Designing a minibinder against archaeal ribosomal protein L1

This site on the archaeal 50S ribosomal protein L1 poses a problem of mixed chemistry. Aromatic and aliphatic side chains lie among charged and polar ones, so a binder has to cover nonpolar surface without stranding groups that need water or a hydrogen-bond partner. All structures and binding effects here are computed estimates, which only experiments could confirm.

Target sequence: MKIEQAIAEMKKNVGKRNFVQSYDVVFLLQNIDVKKPDQRIKLEVILPHSPFKKPHSLAVIAKTTTNLGKISYQQGLDVIEPIYLESIAQDKKKIKHLANKFDAFLCDVVEVRTMARILGAFLGPKNKMPLMVSGAEANLAQHIKKISRIVRLSTGMQMQLQTLFGYEKMDDSQLIENFNAVVAAVLAKLPKGRTQLKKVFIKQTMAAPVAVEI

Starting minibinder, 72 residues: AWRRIIRLLKTTKDVRPIIRTIIRIVKTMSRRTAIRFMKRLKREIKKSNIKLDLRTFTRLIRELREFIERKK

A model of the two together, with the target as the first chain:
């Protein structure tokens, strides 16, 4: 069934008095060997519409003397001084807490080595590696808008790609636009294209999947 | 003075006593001496398992840098 009908079918689940549902898309892959590192697929997609039901809690890794640090602090964002990271570098409990506390990160490009050394092992597996930004940045809102629309897909060791593409209260037109964006990005990333897609389906969290014809 | 600053960094969760202590020490310094003081403070922070949370630490660093920048 086409995406429009698949969304309607997926919504027939009667969770109407529960929490707001998130919608996922799943791509089952074929003709690929994920045990070979050069055949693993990892991609990042900037969706037309934010797929997240709640605003991101955002931290900015930058010195407070930079324009990025100053404007971030003035706007009430949590600014992570690089020296703070250095001061907690030996305390894995604090690092893990920091990595879990925020949904997304911006990082001044000049701090990438310090960030990666201290936070990389905790942020990478959670798909929270920061969006890199110039320390001279003057337009923070543009980066906040961008990072609220990024989804990340990775095969890892499984023959599938999965990501969030929307939530229950989004308009169907927005869901369709997001779905189409993810499909286009996945197809573009597959070396042999469509022949490496076995099946595509959408689902609500904790609900039965619905097959989608692309 | 360093023993007191380090003790405060390790024990307090409130930035205000730390800021007051450091400003009192730095107030009588030349700008050149205050900059060297800040370099040493950063080294001591890196060596220390500090108790300040993220927001308090960011406030501390920001306020100290602003104070030094206004120094003659």
């Amino acid at each position: 069934m086409k995406i429009e009908q698949a969304i309607a079918e997926m919504k027939k689940n009667v969770g109407k008095r529960n929490f707001v549902q998130s919608y996922d898309v799943v791509f089952l892959l074929q003709n690929i060997d994920v045990k070979k590192p050069d055949q693993r697929i990892k991609l990042e997609v900037i969706l037309p519409h934010s797929p997240f039901k709640k605003p991101h809690s955002l931290a900015v890794i930058a010195k407070t003397t930079t324009n990025l640090g100053k404007i971030s602090y003035q706007q009430g964002l949590d600014v992570i001084e690089p020296i703070y990271l250095e001061s907690i570098a030996q305390d894995k409990k604090k690092i893990k807490h920091l990595a879990n506390k925020f949904d997304a990160f911006l990082c001044d490009v000049v701090e990438v080595r310090t960030m990666a050394r201290i936070l990389g092992a905790f942020l990478g597996p959670k798909n929270k590696m920061p969006l890199m930004v110039s320390g001279a940045e003057a337009n923070l809102a543009q980066h906040i808008k961008k990072i609220s629309r990024i989804v990340r897909l990775s095969t890892g060791m499984q023959m599938q790609l999965q990501t969030l593409f929307g939530y229950e209260k989004m308009d169907d037109s927005q869901l369709i636009e997001n779905f189409n964006a993810v499909v286009a990005a996945v197809l573009a990333k597959l070396p042999k294209g469509r022949t490496q897609l076995k099946k595509v389906f959408i689902k609500q969290t904790m609900a039965a999947p619905v097959a989608v014809e692309i | 003075a360093w023993r007191r600053i380090i003790r405060l960094l390790k024990t307090t969760k409130d930035v205000r006593p730390i800021i007051r202590t450091i400003i009192r020490i730095v107030k009588t310094m030349s700008r050149r001496t205050a900059i060297r003081f800040m370099k040493r403070l950063k080294r001591e922070i890196k060596k220390s398992n500090i108790k300040l949370d993220l927001r308090t630490f960011t406030r501390l660093i920001r306020e100290l840098r602003e104070f030094i920048e206004r120094k003659k």

The binder meets the target through helix 3, helix 4 and the loop between them. Every mutation is in the binder, and each variant is compared with the parent sequence, meaning the best design up to that point.

Q: What does R55H do in helix 4?

A: The variant ranks worse. Binder R55 forms a salt bridge with target D78, which the shorter, mostly neutral histidine is unlikely to replace. The variant yields no reliable model of the complex, so its contacts are unknown.

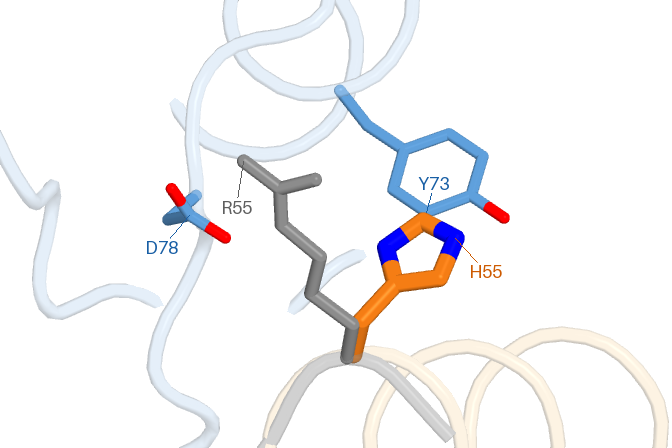
R55H near target Y73 and D78, with the old side chain in gray, the new one in orange and target residues in blue. Only one of the repeated predictions is pictured each time, with dashes for its possible hydrogen bonds; the description keeps to bonds found in a majority of the models.

Q: How does R62Y, further along helix 4, fare?

A: It ranks better and becomes the parent sequence. The arginine rests against target Y73. Tyrosine keeps that contact, reaches target T64 and hydrogen bonds to target Q74, suggesting that a ring with a polar tip suits this partly polar patch.

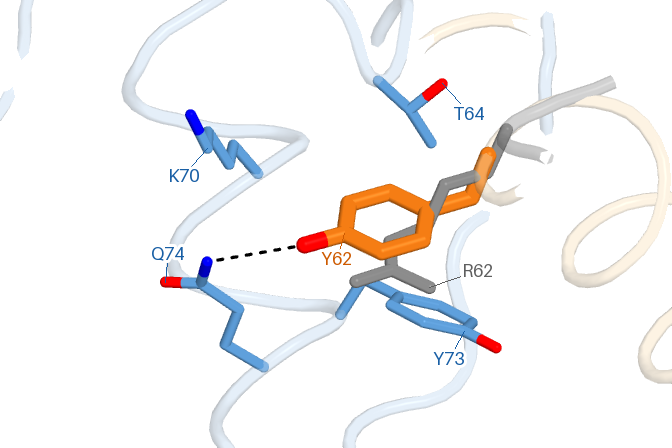
R62Y with target T64, K70, Y73 and Q74.

Q: What follows from R59K/I61V/Y62F, all in helix 4?

A: The combination is predicted to be damaging. Binder position 59 still only grazes target Y73, and position 61 still meets target E81. Phenylalanine lies against target T64, K70 and Y73 but lacks the hydroxyl that bonds to Q74. That loss is a plausible cause, though the three mutations cannot be separated.

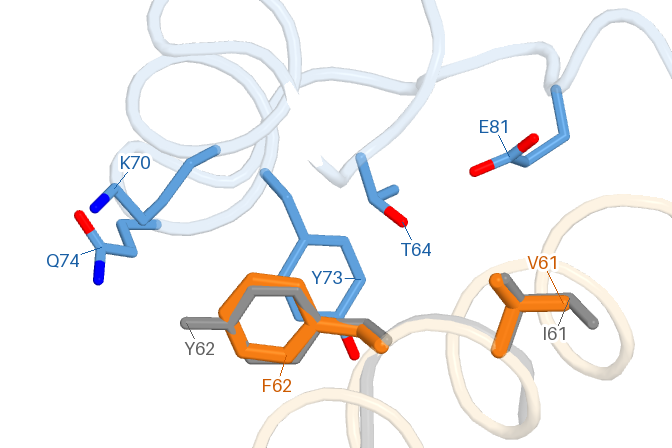
Y62F and I61V with target T64, K70, Y73, Q74 and E81.

Q: What is the effect of K46R in helix 3?

A: It is predicted to be tolerated, with no gain, so lysine stays. Both long, positive side chains lean on target E86 and appear to do the same job.

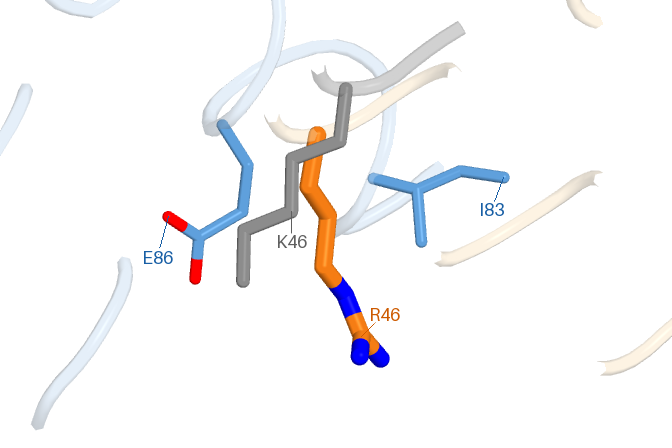
K46R with target I83 and E86.

Q: How does R55M compare with the parent sequence?

A: It ranks worse. Methionine still touches target D78 but cannot form the salt bridge. Together with R55H, this suggests that charge pairing matters here beyond simple contact.

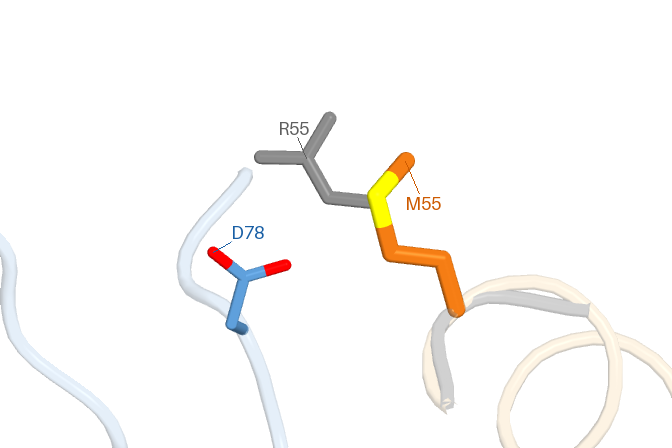
R55M with target D78.

Q: What happens with L54F in helix 4?

A: This mutation is predicted to be advantageous and is carried forward. Leucine sits against target I80, Y84 and F102. The larger phenylalanine also reaches target D78, L98 and K101, probably filling this largely hydrophobic pocket more completely. The binder backbone at positions 52 and 54 gains hydrogen bonds to target Y84, although binder R55 now lies near the like charge of target K101.

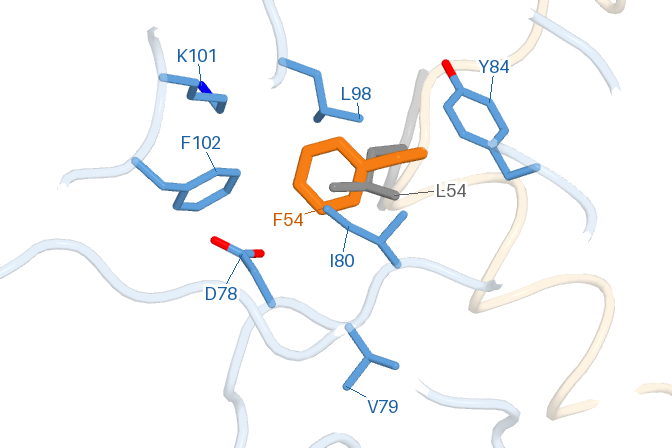
L54F with target D78, I80, Y84, L98, K101 and F102.

Q: Where does F54H/T58A/R65N, all in helix 4, rank?

A: It ranks better, and all three mutations enter the parent sequence. Histidine keeps the pocket contacts of phenylalanine and adds a hydrogen bond to target D78. Alanine stays against target Y73 and V79 but gives up threonine's bond to the V79 backbone. Asparagine still touches target T65, dropping both arginine's bond to the target T64 backbone and a positive charge near target K70.

Elsewhere, binder E66 forms a salt bridge with target K70, binder R59 and Y62 settle against target Y73 and Q74 respectively, and binder R55 is no longer close to target K101. Better matching of charges and polar groups may explain the gain, but no single mutation can be credited.

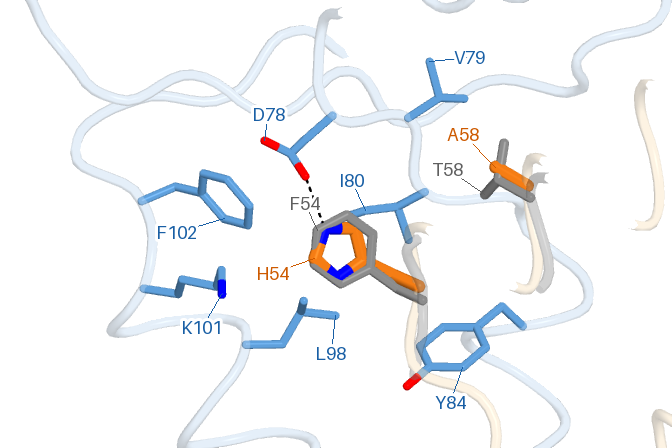
F54H and T58A with target D78, V79, I80, Y84, L98, K101 and F102.

Q: What does K46Y/I50H/R55N do across helix 3, the loop and helix 4?

A: The variant ranks far worse. Tyrosine keeps contact with target E86 but loses I83. In the loop, histidine stays against target Y84 and hydrogen bonds to S87, but the backbone bond to target K94 disappears. Asparagine replaces the salt bridge to target D78 with a hydrogen bond. Other contacts with target Y73, Q74 and Y84 also go, so the damage may have several sources.

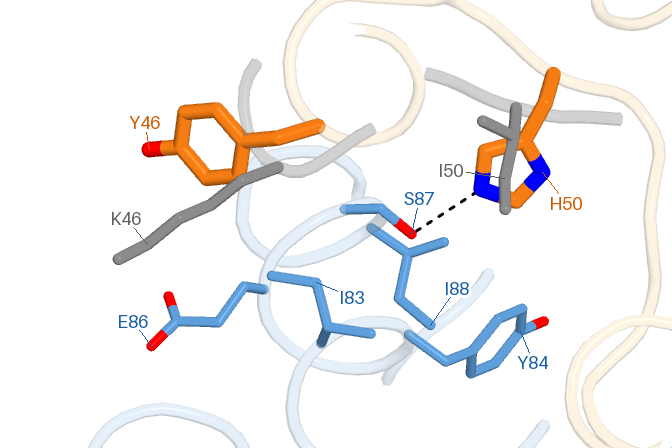
I50H and K46Y with target I83, Y84, E86, S87 and I88.

Q: How does K46R fare in the current parent sequence?

A: It ranks about the same and is not kept. Arginine preserves the contacts with target I83 and E86 and adds a salt bridge to E86. An extra ion pair need not help, perhaps because water competes for both charges.

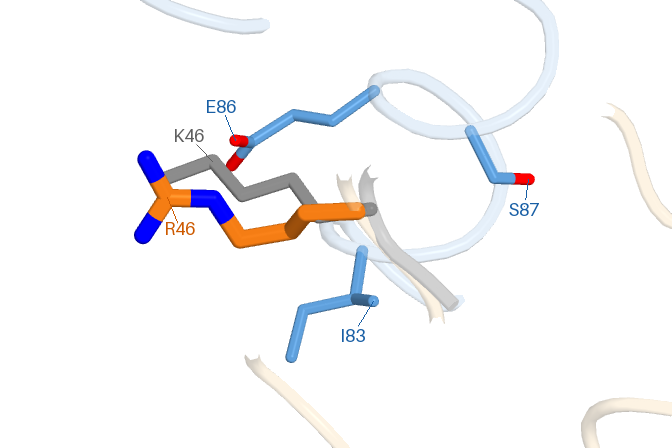
K46R with target I83, E86 and S87.

Q: What comes of N49S in the loop?

A: The ranking is essentially unchanged, and asparagine stays. Its hydrogen bond to target K94 gives way to a faint contact between serine and target S87, so that bond appears dispensable.

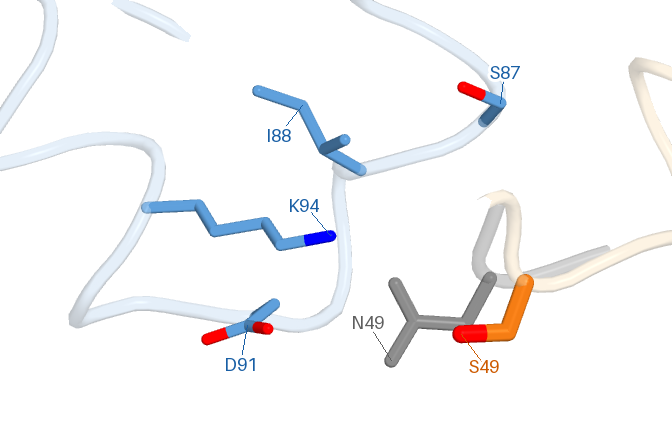
N49S with target S87, I88, D91 and K94.

Q: And S48G, at the neighboring loop position?

A: It is predicted to be damaging. Serine only brushes target S87, and glycine makes no lasting contact. However, binder I50 loses its packing against target Y84 and S87 and its backbone bond to K94, while binder R55 comes near target K101. Glycine's flexibility may unsettle the loop that positions I50.

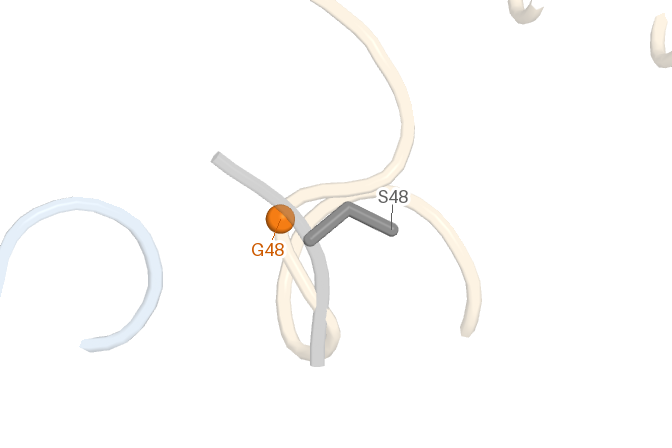
S48G, with no target residue close enough to be drawn.

Q: What is the result of I61N in helix 4?

A: This variant ranks worse. Both side chains touch target E81, but binder I50 loses contact with target S87 and binder R55 approaches target K101. The local contact does not explain the result, though asparagine's polarity and lower helix propensity may contribute.

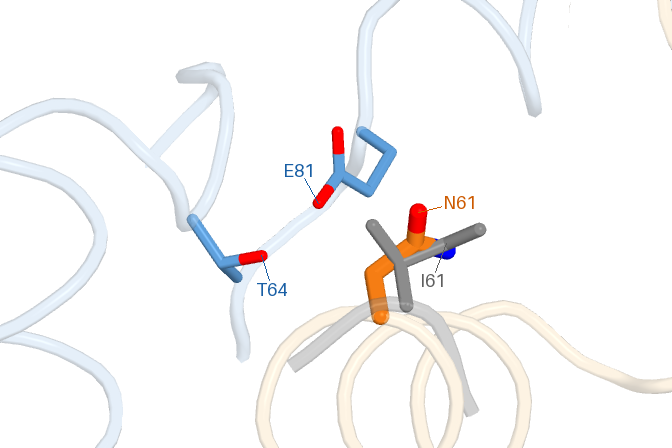
I61N with target T64 and E81.

Q: How does the design respond to F57V in helix 4?

A: The mutation is predicted to be tolerated, but is not adopted. Valine keeps contact with target E81 and Y84 while losing I83, and the backbone bond from binder H54 to target Y84 goes. A large ring seems unnecessary here.

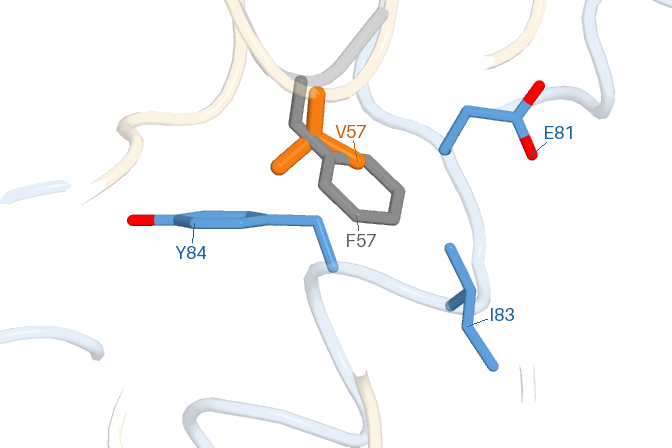
F57V with target E81, I83 and Y84.

Q: What does I45D do in helix 3?

A: It ranks far worse. Isoleucine hardly reaches target S87, and aspartate only skims I83, Y84 and S87. Binder S48 gains a bond to the target S87 backbone, but binder K46 loses target E86, and binder I50 loses target Y84 and S87. A charge in place of this hydrophobic residue may disturb how the helix supports the loop.

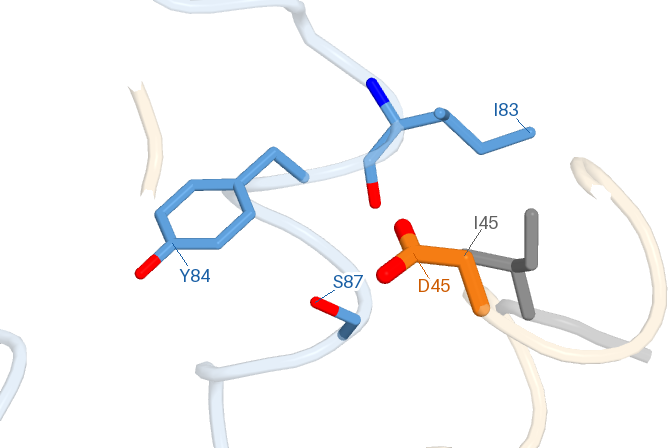
I45D with target I83, Y84 and S87.

Q: What about R59P in helix 4?

A: It is predicted to be severely damaging. Arginine lies against target Y73, whereas the proline variant cannot be placed reliably on the target. Proline lacks the backbone NH needed for helical hydrogen bonding and probably distorts this helix.

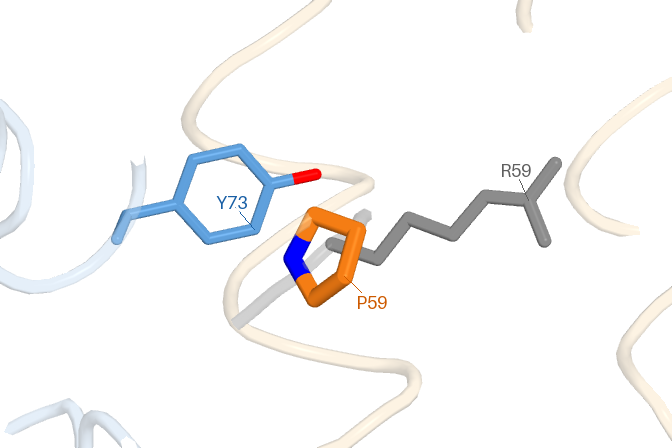
R59P with target Y73.

Q: Where does the loop mutation N49K rank?

A: It comes out about level, leaving the parent sequence unchanged. Lysine makes no persistent contact, so asparagine's bond to target K94 is lost, as is the backbone bond from binder H54 to target Y84. As with N49S, this side chain seems to contribute little.

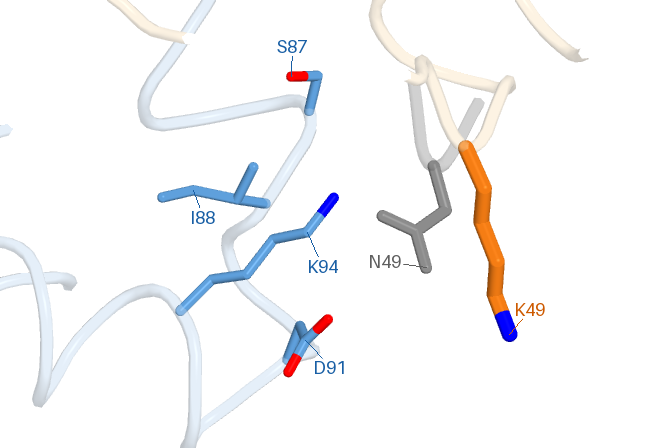
N49K with target S87, I88, D91 and K94.

Q: What happens with S48Q/H54I/R59V, in the loop and helix 4?

A: The combination ranks far worse. In the parent sequence, these positions respectively graze target S87, fill the pocket beside target D78 and meet target Y73. No dependable bound structure emerges for the variant. Losing the histidine ring and placing beta-branched residues in a helix are both possible causes.

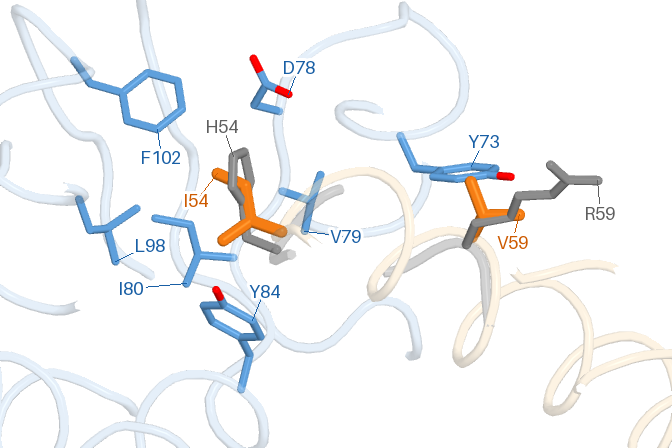
H54I and R59V with target Y73, D78, I80, Y84, L98 and F102.

Q: How does D53Y/R55K/I61H, also in the loop and helix 4, fare?

A: It is predicted to be strongly damaging. Binder position 53 remains at the fringe of target Y84, and position 61 still meets target E81. Lysine keeps the positive charge but scarcely reaches target D78, and the salt bridge is lost. Arginine's reach and shape may therefore matter, although the other mutations could share the blame.

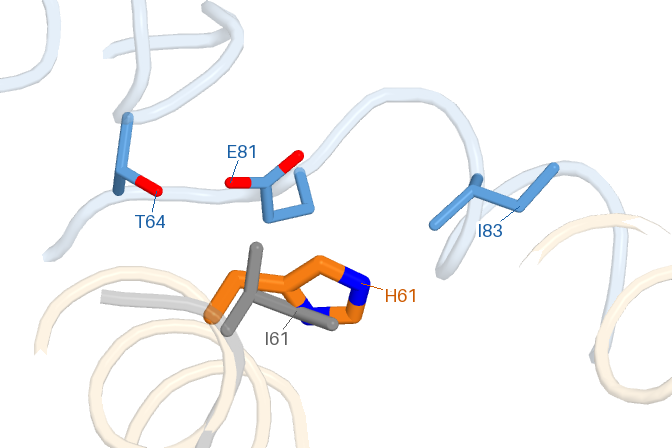
I61H with target T64, E81 and I83.

The best design overall carries L54H/T58A/R62Y/R65N. It ranks far better than the starting design, and its interface is predicted with confidence.

Final sequence: AWRRIIRLLKTTKDVRPIIRTIIRIVKTMSRRTAIRFMKRLKREIKKSNIKLDHRTFARLIYELNEFIERKK

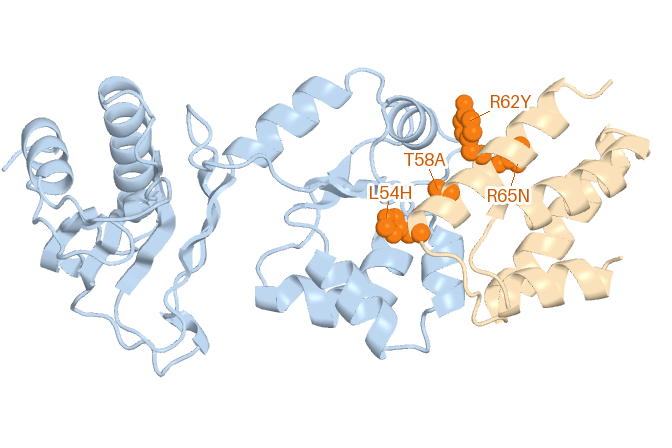
The whole final complex, with the target in pale blue, the binder in pale orange and side chains that differ from the start as orange spheres.

The predictions favor a binder whose helix 4 carries most of the interface. Position 54 suits a ring in the pocket lined by target I80, Y84, L98 and F102, with histidine also able to bond to D78. Position 55 favors arginine paired with target D78, and position 62 favors tyrosine lying against target Y73 and bonding to Q74. A small A58 and a neutral N65 in the binder are supported only in combination with H54, a setting in which binder E66 pairs with target K70.

The models also favor a loop that holds binder I50 against target Y84 and S87, with its backbone bonded to target K94, apparently supported by binder I45 and S48. There is latitude in the binder for arginine at 46, serine or lysine at 49, and valine at 57. The changes to avoid are replacing R55 and introducing aspartate at 45, glycine at 48, proline at 59 or asparagine at 61.